# Mutations in a minibinder against an ankyrin repeat protein

This site poses a problem of mixed chemistry: a binder must cover nonpolar side chains on a mostly helical surface while accommodating the arginines, lysine and histidines beside them. The target is an ankyrin repeat domain-containing protein from a Gammaproteobacteria bacterium, and the binder is a helical protein of 92 residues. All structures and binding outcomes are computational predictions, and none has been measured.

Target: MTEEQAFERAMEIMSVADHHALRMFLIQYPTVVRWRDATNSTLLLNLFELPDDIQNRAKLARVLLVAGSQVNAQRNRQSPAPILSAIRSEQLDVVQTLLEFGANLRIQAHPSKGTVLDYAIELCKEKGNDSFFTTKLKELIYAYTGGKLS

Starting binder: SLEFRAEKFYNQQARFLVRYLKAKGKDPKNIDSVSLQDIKDAFDIFLAKYGPRFRAAVKKMGKTDDQIDNIIKLLQDPIAVRFDLKDRQASQ

Backbone model:
């Protein structure tokens, strides 16, 4: 199986949200998690191209990250990193998983001005200071950046 | 096949984890009471008992020790296994 064929097969497994099948596949084809397709994308980046209604996106992300996916990978400098994509889609369980694996909130949030952190702050203002979304997102950011010493 | 051996290891590990938790007075059906440390401790015991056999079998397939370590890392993620245990509660 070529790396391209392995990438396509992994995408098929991800499209049906079968995180255990993905785990077993990546045991057989581990190098695919760092392979880049013709658009310079990765499996982790393509996770955010799946339909909005897939179940267990965070479990898929976790399998990829444990297998060695690059948590801060970008197709290019103007393309969203995984952490920005997760915040934009308001998938807090994915945000938590990415932060656990060292997602960098200082990456630029193109086309918005500023960093991913700046974008998250503005999104919280739009959701309201007392919303569940704002409370949880601030808690996650605090837990992994602002409330911890080194 | 590697897939067969990995699947067997994962399923045996899940059954061992349930027995281990029950022996510790934990309720596997109340997964929120199951700490990550409980799972890590169970993994150490399971790996000590079944790990050498698994490693020997996978080595015969041409895998290096480093490759086998990476396979075990995928099979023994405590956070993932805790979530998978929760999904299996209906079968207990």
């Amino acid at each position: 199986m070529t790396e391209e064929q392995a990438f396509e097969r992994a995408m098929e497994i991800m499209s049906v949200a079968d995180h255990h099948a993905l785990r077993m596949f990546l045991i057989q084809y581990p190098t695919v998690v760092r392979w880049r397709d013709a658009t310079n994308s990765t499996l982790l980046l393509n996770l955010f191209e799946l339909p909005d209604d897939i179940q267990n996106r965070a479990k898929l992300a976790r399998v990829l990250l444990v297998a060695g996916s690059q948590v801060n990978a970008q197709r290019n400098r103007q393309s969203p990193a995984p952490i920005l994509s997760a915040i934009r889609s308001e998938q807090l369980d994915v945000v938590q998983t990415l932060l656990e694996f060292g997602a960098n909130l200082r990456i630029q949030a193109h086309p918005s001005k500023g960093t991913v952190l700046d974008y998250a702050i503005e999104l919280c203002k739009e959701k309201g200071n007392d919303s569940f979304f704002t409370t949880k997102l601030k808690e996650l950011i605090y837990a992994y950046t602002g409330g911890k010493l080194s | 096949s590697l897939e067969f051996r990995a699947e067997k290891f994962y399923n045996q590990q899940a059954r061992f984890l349930v027995r281990y938790l029950k022996a510790k007075g934990k309720d596997p059906k109340n997964i929120d009471s199951v700490s990550l440390q409980d799972i890590k401790d169970a993994f150490d015991i399971f790996l000590a008992k079944y790990g050498p056999r698994f490693r020997a079998a996978v080595k015969k397939m041409g895998k290096t020790d480093d490759q086998i370590d990476n396979i075990i890392k995928l099979l023994q993620d405590p956070i993932a296994v805790r979530f998978d245990l929760k999904d299996r509660q209906a079968s207990q």

Each mutant is made from, and compared with, the best design so far, called the parent. Mutated positions always belong to the binder.

## 1. I79→L

I79, in helix 4, rests against target R62. The predicted interaction with the target is essentially unaffected by I79→L, and the parent stays. Leucine keeps the contact, suggesting that either isomer can cover the arginine's hydrocarbon stem. Binder D84 also switches its salt bridge from target R23 to K59, without evident benefit.

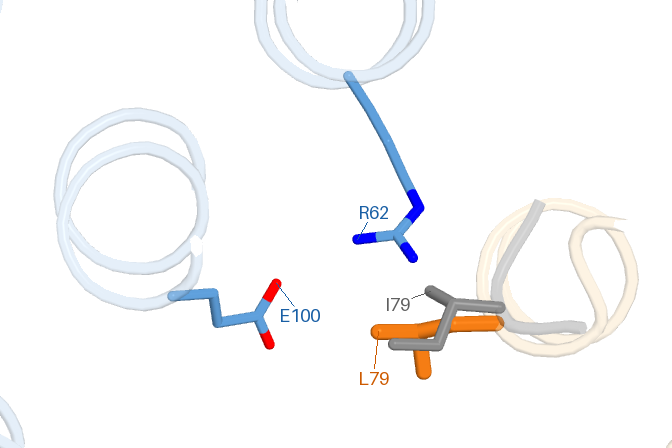
I79→L beside target R62 and E100, with the old side chain gray, the new one orange and target residues blue. Each close-up shows one of several predicted models, with close polar atoms joined by dashes; some don't hold up in repeat predictions, and the text doesn't count them.

## 2. E7→Y

E7, in helix 1, lies against target H20 and hydrogen-bonds to it. E7→Y is computed to be unfavorable for binding and is dropped. Tyrosine leaves H20 for target M24, while the hydrogen bond from binder E3 to target Q28 and the bridge from binder D84 to target R23 disappear. The new packing apparently cannot repay these polar losses.

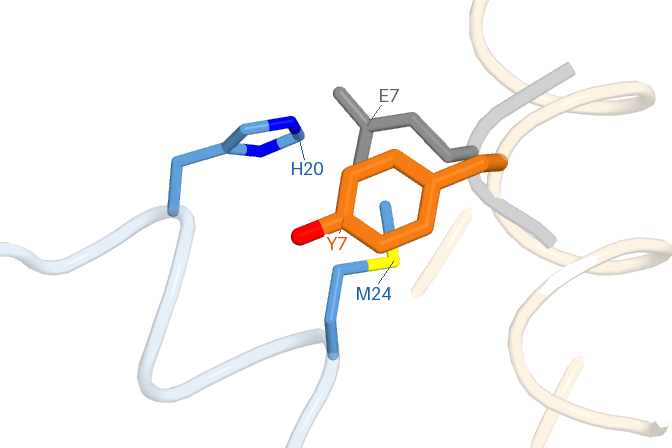
E7→Y with target H20 and M24.

## 3. A23→S and F83→Q

Binder A23, in helix 1, has no stable target contact, whereas F83, in helix 4, leans on target K59. With both mutations, the target is predicted to be held more tightly, and this mutant becomes the parent. S23 makes no steady contact either, Q83 only grazes K59, and binder D84 moves its bridge from target R23 to K59. Removing the ring may free the lysine, but neither mutation can be credited separately.

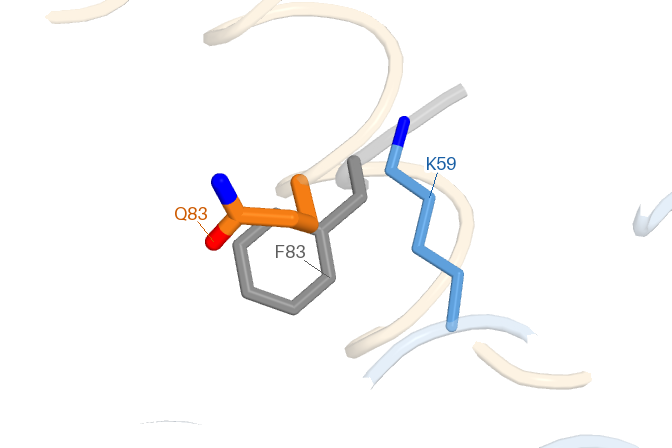
F83→Q with target K59.

## 4. K73→W

K73, in helix 3, just brushes target V66. Under K73→W, predicted affinity falls, and lysine is retained. Tryptophan lies against V66 and hydrogen-bonds to its backbone. However, neighboring L74 loses its packing and backbone hydrogen bond with target R23, and binder D84 loses its bridge to target K59. The bulky ring may gain its contacts by displacing others.

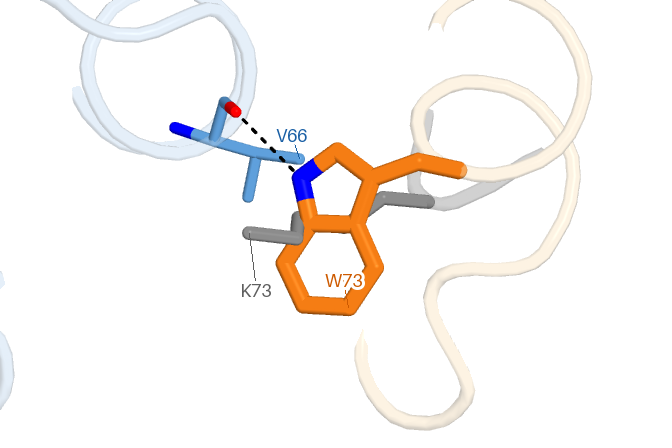
K73→W with target V66.

## 5. I79→V

The parent's I79 covers part of target R62. The computed effect of I79→V is strongly negative, and the mutation is discarded. No reliable bound arrangement emerges, so the new contacts are unknown. Since leucine is tolerated, valine may simply be too short.

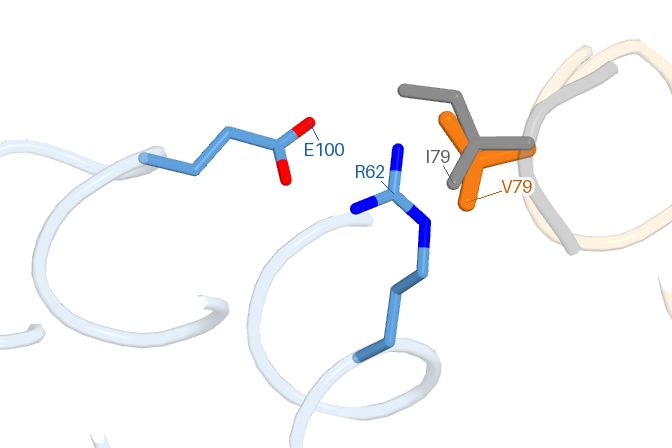
I79→V with target R62 and E100.

## 6. Q83→M

Q83 makes only glancing contact with target K59. The modelled interaction benefits from Q83→M, which is carried forward. Methionine settles against target A58 and K59. Its flexible, nonpolar chain probably fits the alanine methyl and lysine stem better than a polar amide does, without the rigid bulk of the original phenylalanine.

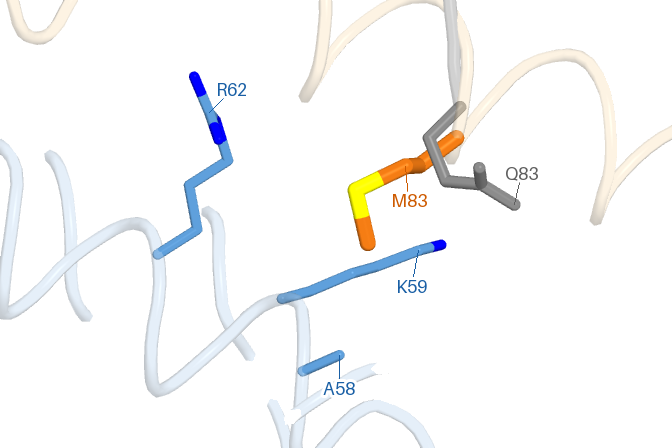
Q83→M with target A58, K59 and R62.

## 7. I39→F

I39, in helix 2, makes no lasting contact with the target. I39→F is predicted to be unfavorable for binding and is not kept. Phenylalanine makes none either, yet binder D77 shifts its packing from target R62 to V66. Target R23 loses its hydrogen bond to the binder L74 backbone and replaces K59 as the partner of binder D84. The larger residue may disturb the binder's own helix packing.

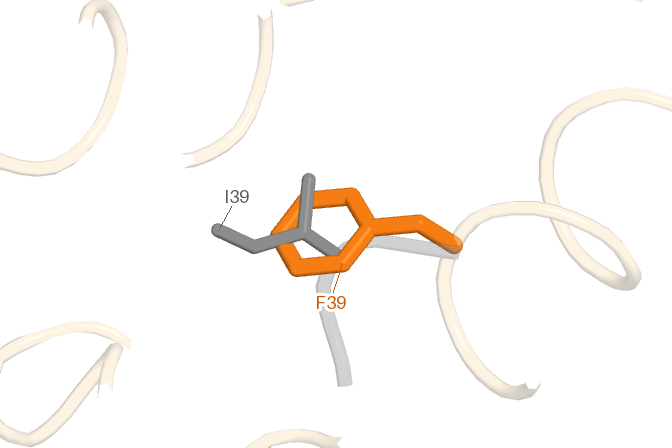
I39→F, with no target residue close enough to be drawn.

## 8. A80→S and S91→N

In helix 4, A80 lightly touches target R23 and R62, while S91 has no steady partner. With this pair, the target is expected to be held more weakly, so the parent stands. Both positions keep their contact patterns, but the binder L74 backbone loses target R23, and binder D84 turns from target K59 to R23. This mutant alone cannot show which mutation is responsible.

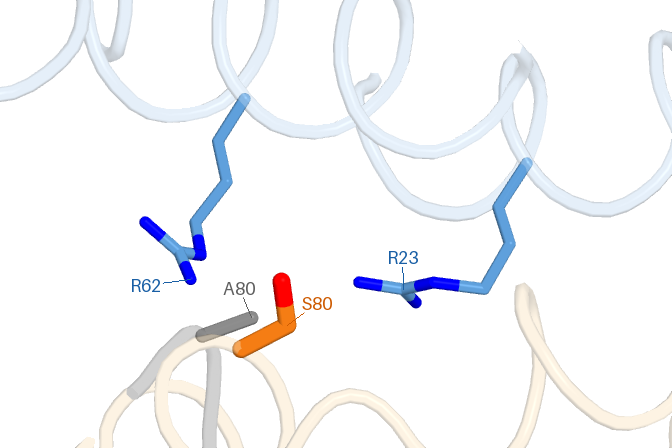
A80→S with target R23 and R62.

## 9. S91→N

S91, near the binder's C terminus and without a regular target contact, is now mutated alone. Under S91→N, predicted affinity hardly moves, and serine stays. Asparagine also finds no partner, although binder K73 settles against target V66. This points to A80→S as the likelier cause of the preceding loss.

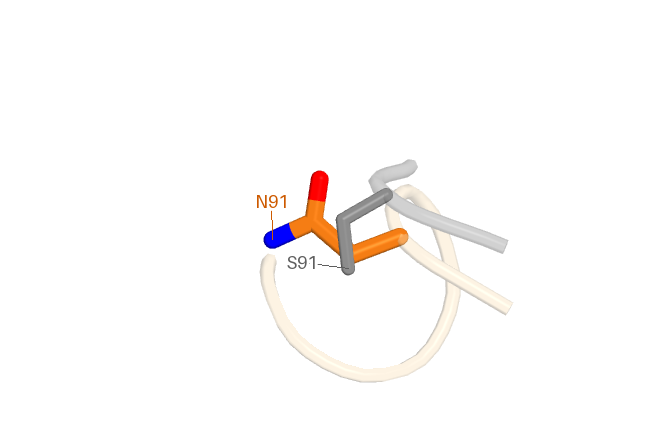
S91→N, with no target residue near enough to be shown.

## 10. D84→Y

D84, in helix 4, hydrogen-bonds to target H19 and forms a salt bridge with K59. The computed effect of D84→Y is severely negative, and aspartate is kept. Tyrosine makes no stable target contact. Both the missing charge and the added bulk could account for the loss.

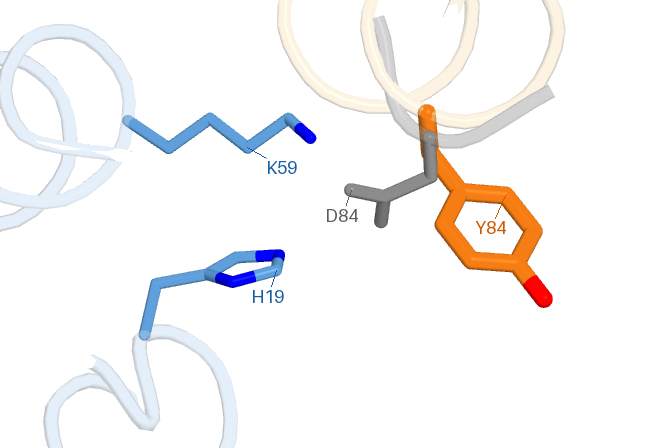
D84→Y with target H19 and K59.

## 11. D84→Q

The same aspartate, linking target H19 and K59, is replaced by a neutral amide. The modelled interaction suffers greatly under D84→Q, which is rejected. Glutamine holds neither partner, and binder M83 loses its packing with target K59. Aromatic bulk therefore cannot be the whole explanation at this position: a short, negatively charged side chain appears to be needed.

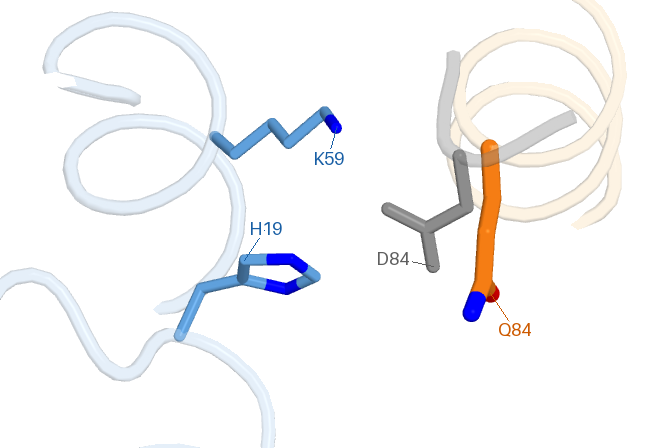
D84→Q with target H19 and K59.

## 12. A80→Y

A80 sits at the edge of contact with target R23 and R62. A80→Y is predicted to be highly unfavorable for binding, and the parent is unchanged. Tyrosine reaches target H19, R23, K59 and V63 and hydrogen-bonds to H19, while binder D84 loses its own bond to that histidine. Despite its broad contact, the ring probably crowds the polar network around the aspartate.

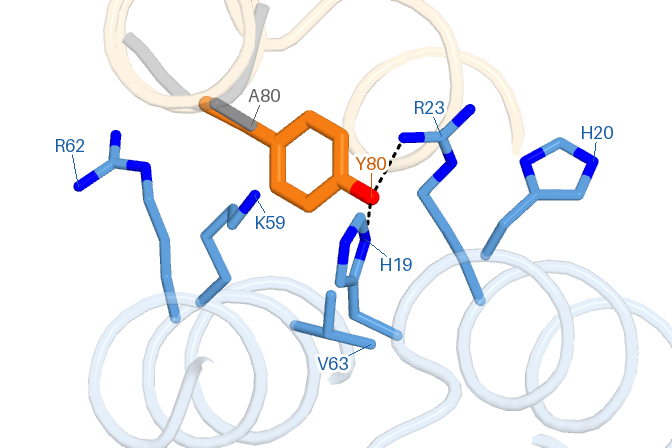
A80→Y amid target H19, H20, R23, K59, R62 and V63.

## 13. L75→I

L75, in helix 3, lies against target I27. With L75→I, the target is expected to be held about as tightly, and leucine remains. Isoleucine preserves the contact, suggesting that nonpolar coverage matters more here than the position of the branch.

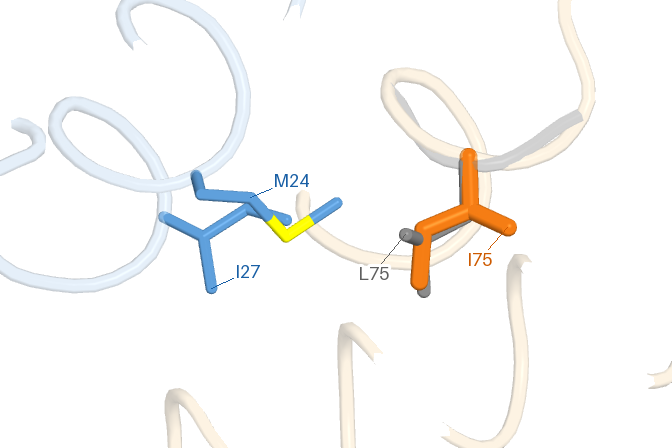
L75→I with target M24 and I27.

## 14. K26→L and A80→S

Binder K26 lies in a loop with no steady target contact, and A80 skims target R23 and R62. Under the two mutations, computed affinity declines, and neither is kept. L26 finds no partner, and S80 still only skims the arginines. As in mutant 8, the binder L74 backbone loses target R23, and binder D84 turns from target K59 to R23. The repetition implicates the shared serine, although K26→L is not tested alone.

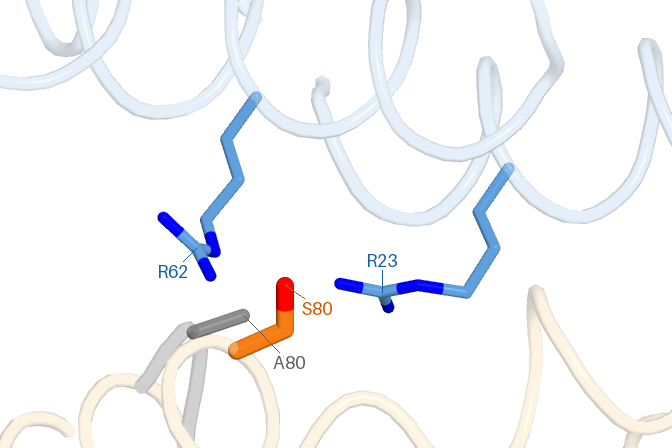
A80→S between target R23 and R62.

## 15. A80→T

A80, with its slight contact to target R23 and R62, is mutated alone. The predicted effect of A80→T is negative, so alanine stays. Threonine hydrogen-bonds to target R23 and binder L74 gains contact with target L26, but binder D84 again trades target K59 for R23. Together with serine and tyrosine, this suggests that added bulk or a hydroxyl here upsets the neighboring polar contacts.

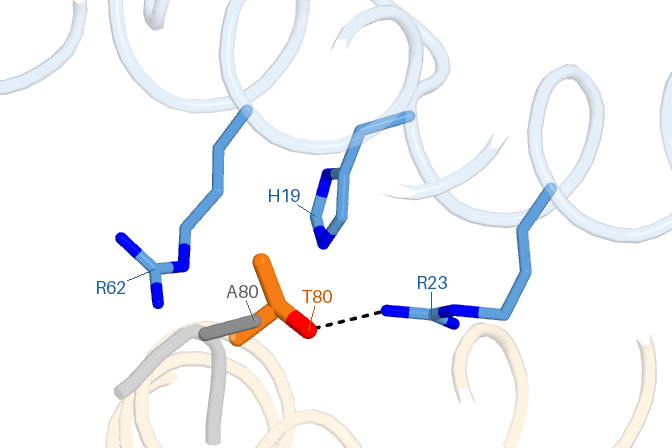
A80→T with target H19, R23 and R62.

## 16. Y10→D

Y10, in helix 1, spreads across target H20, R23 and M24. The modelled interaction suffers severely under Y10→D, which is discarded. The prediction yields no trustworthy complex to inspect. Although aspartate could in principle pair with the arginine, it probably cannot replace the ring's broad packing surface.

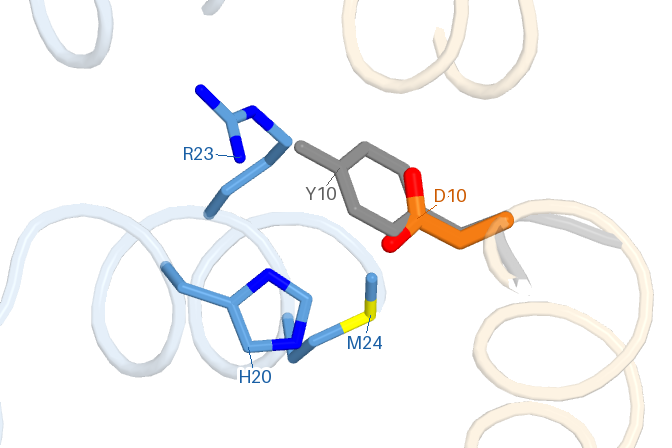
Y10→D with target H20, R23 and M24.

## 17. F4→R

F4, in helix 1, has no persistent target contact. F4→R is computed to be strongly favorable for binding, and this mutant becomes the parent. Arginine makes no steady contact either, so the interface does not explain the gain. A charged, helix-favoring residue might better stabilize this segment, but that is conjecture.

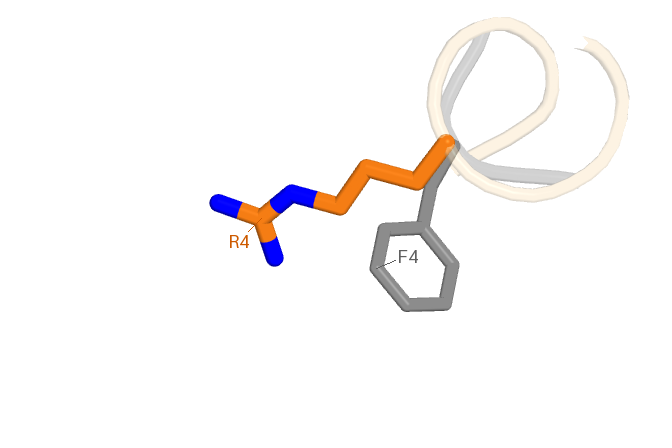
F4→R, with no target residue within drawing range.

## 18. L2→F

L2, at the start of helix 1, rests on target I27. With L2→F, the target is predicted to be held far more weakly, and leucine is retained. Phenylalanine touches target I27 and Q28, and binder L75 gains target M24, but binder A6 loses I27. The ring may prevent the helix from seating closely.

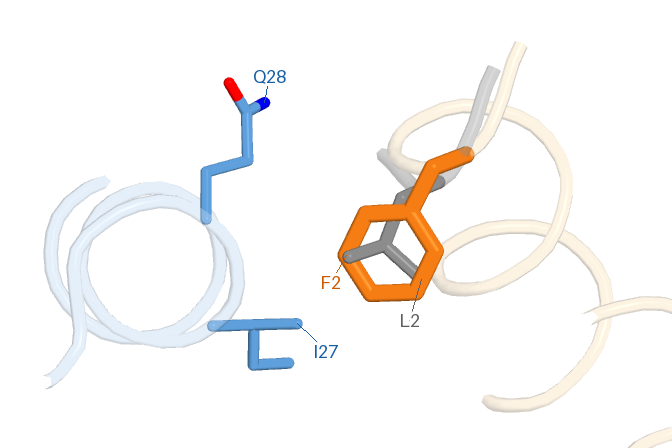
L2→F with target I27 and Q28.

## The final design and what the target favors

The best design is mutant 17, which carries F4→R, A23→S and F83→M. Its interface is modelled with confidence, and it is predicted to bind far better than the starting binder.

Final binder: SLERRAEKFYNQQARFLVRYLKSKGKDPKNIDSVSLQDIKDAFDIFLAKYGPRFRAAVKKMGKTDDQIDNIIKLLQDPIAVRMDLKDRQASQ

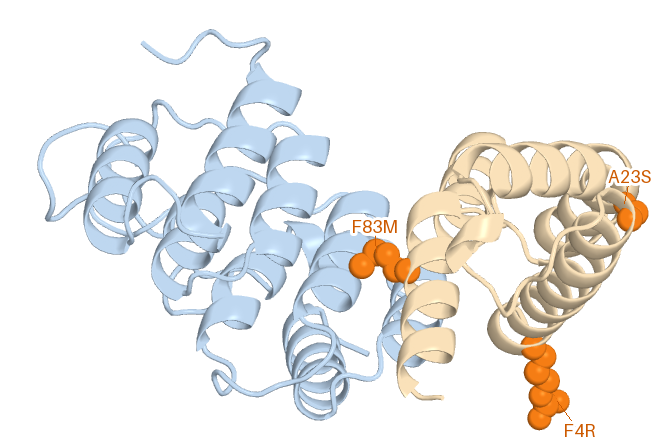
The final complex, with the target pale blue, the binder pale orange and side chains that differ from the start as orange spheres.

The predictions favor aliphatic coverage of target I27 by binder L2, A6, I71, L74 and L75, with isoleucine tolerated at 75. L74 also reaches target V66 and A67, and its backbone hydrogen-bonds to target R23. Binder Y10 supplies a broad ring over target H20, R23 and M24. Binder position 79 suits isoleucine or leucine against target R62, and 83 suits methionine against target A58 and K59.

Acidic binder residues supply most of the polar contacts: E3 to target Q28, E7 to H20, D77 to R62, D87 to K59, and D84 to both H19 and K59. Of these, only E7 and D84 are mutated, and each is preferred to its replacements. Away from the interface, arginine is favored over phenylalanine at binder position 4.

The predictions argue against shortening binder residues 10 or 79, neutralizing 84, enlarging A80, or placing aromatic rings at 2, 7, 39 or 73. On this surface, a new contact that displaces an established one tends to lower predicted affinity.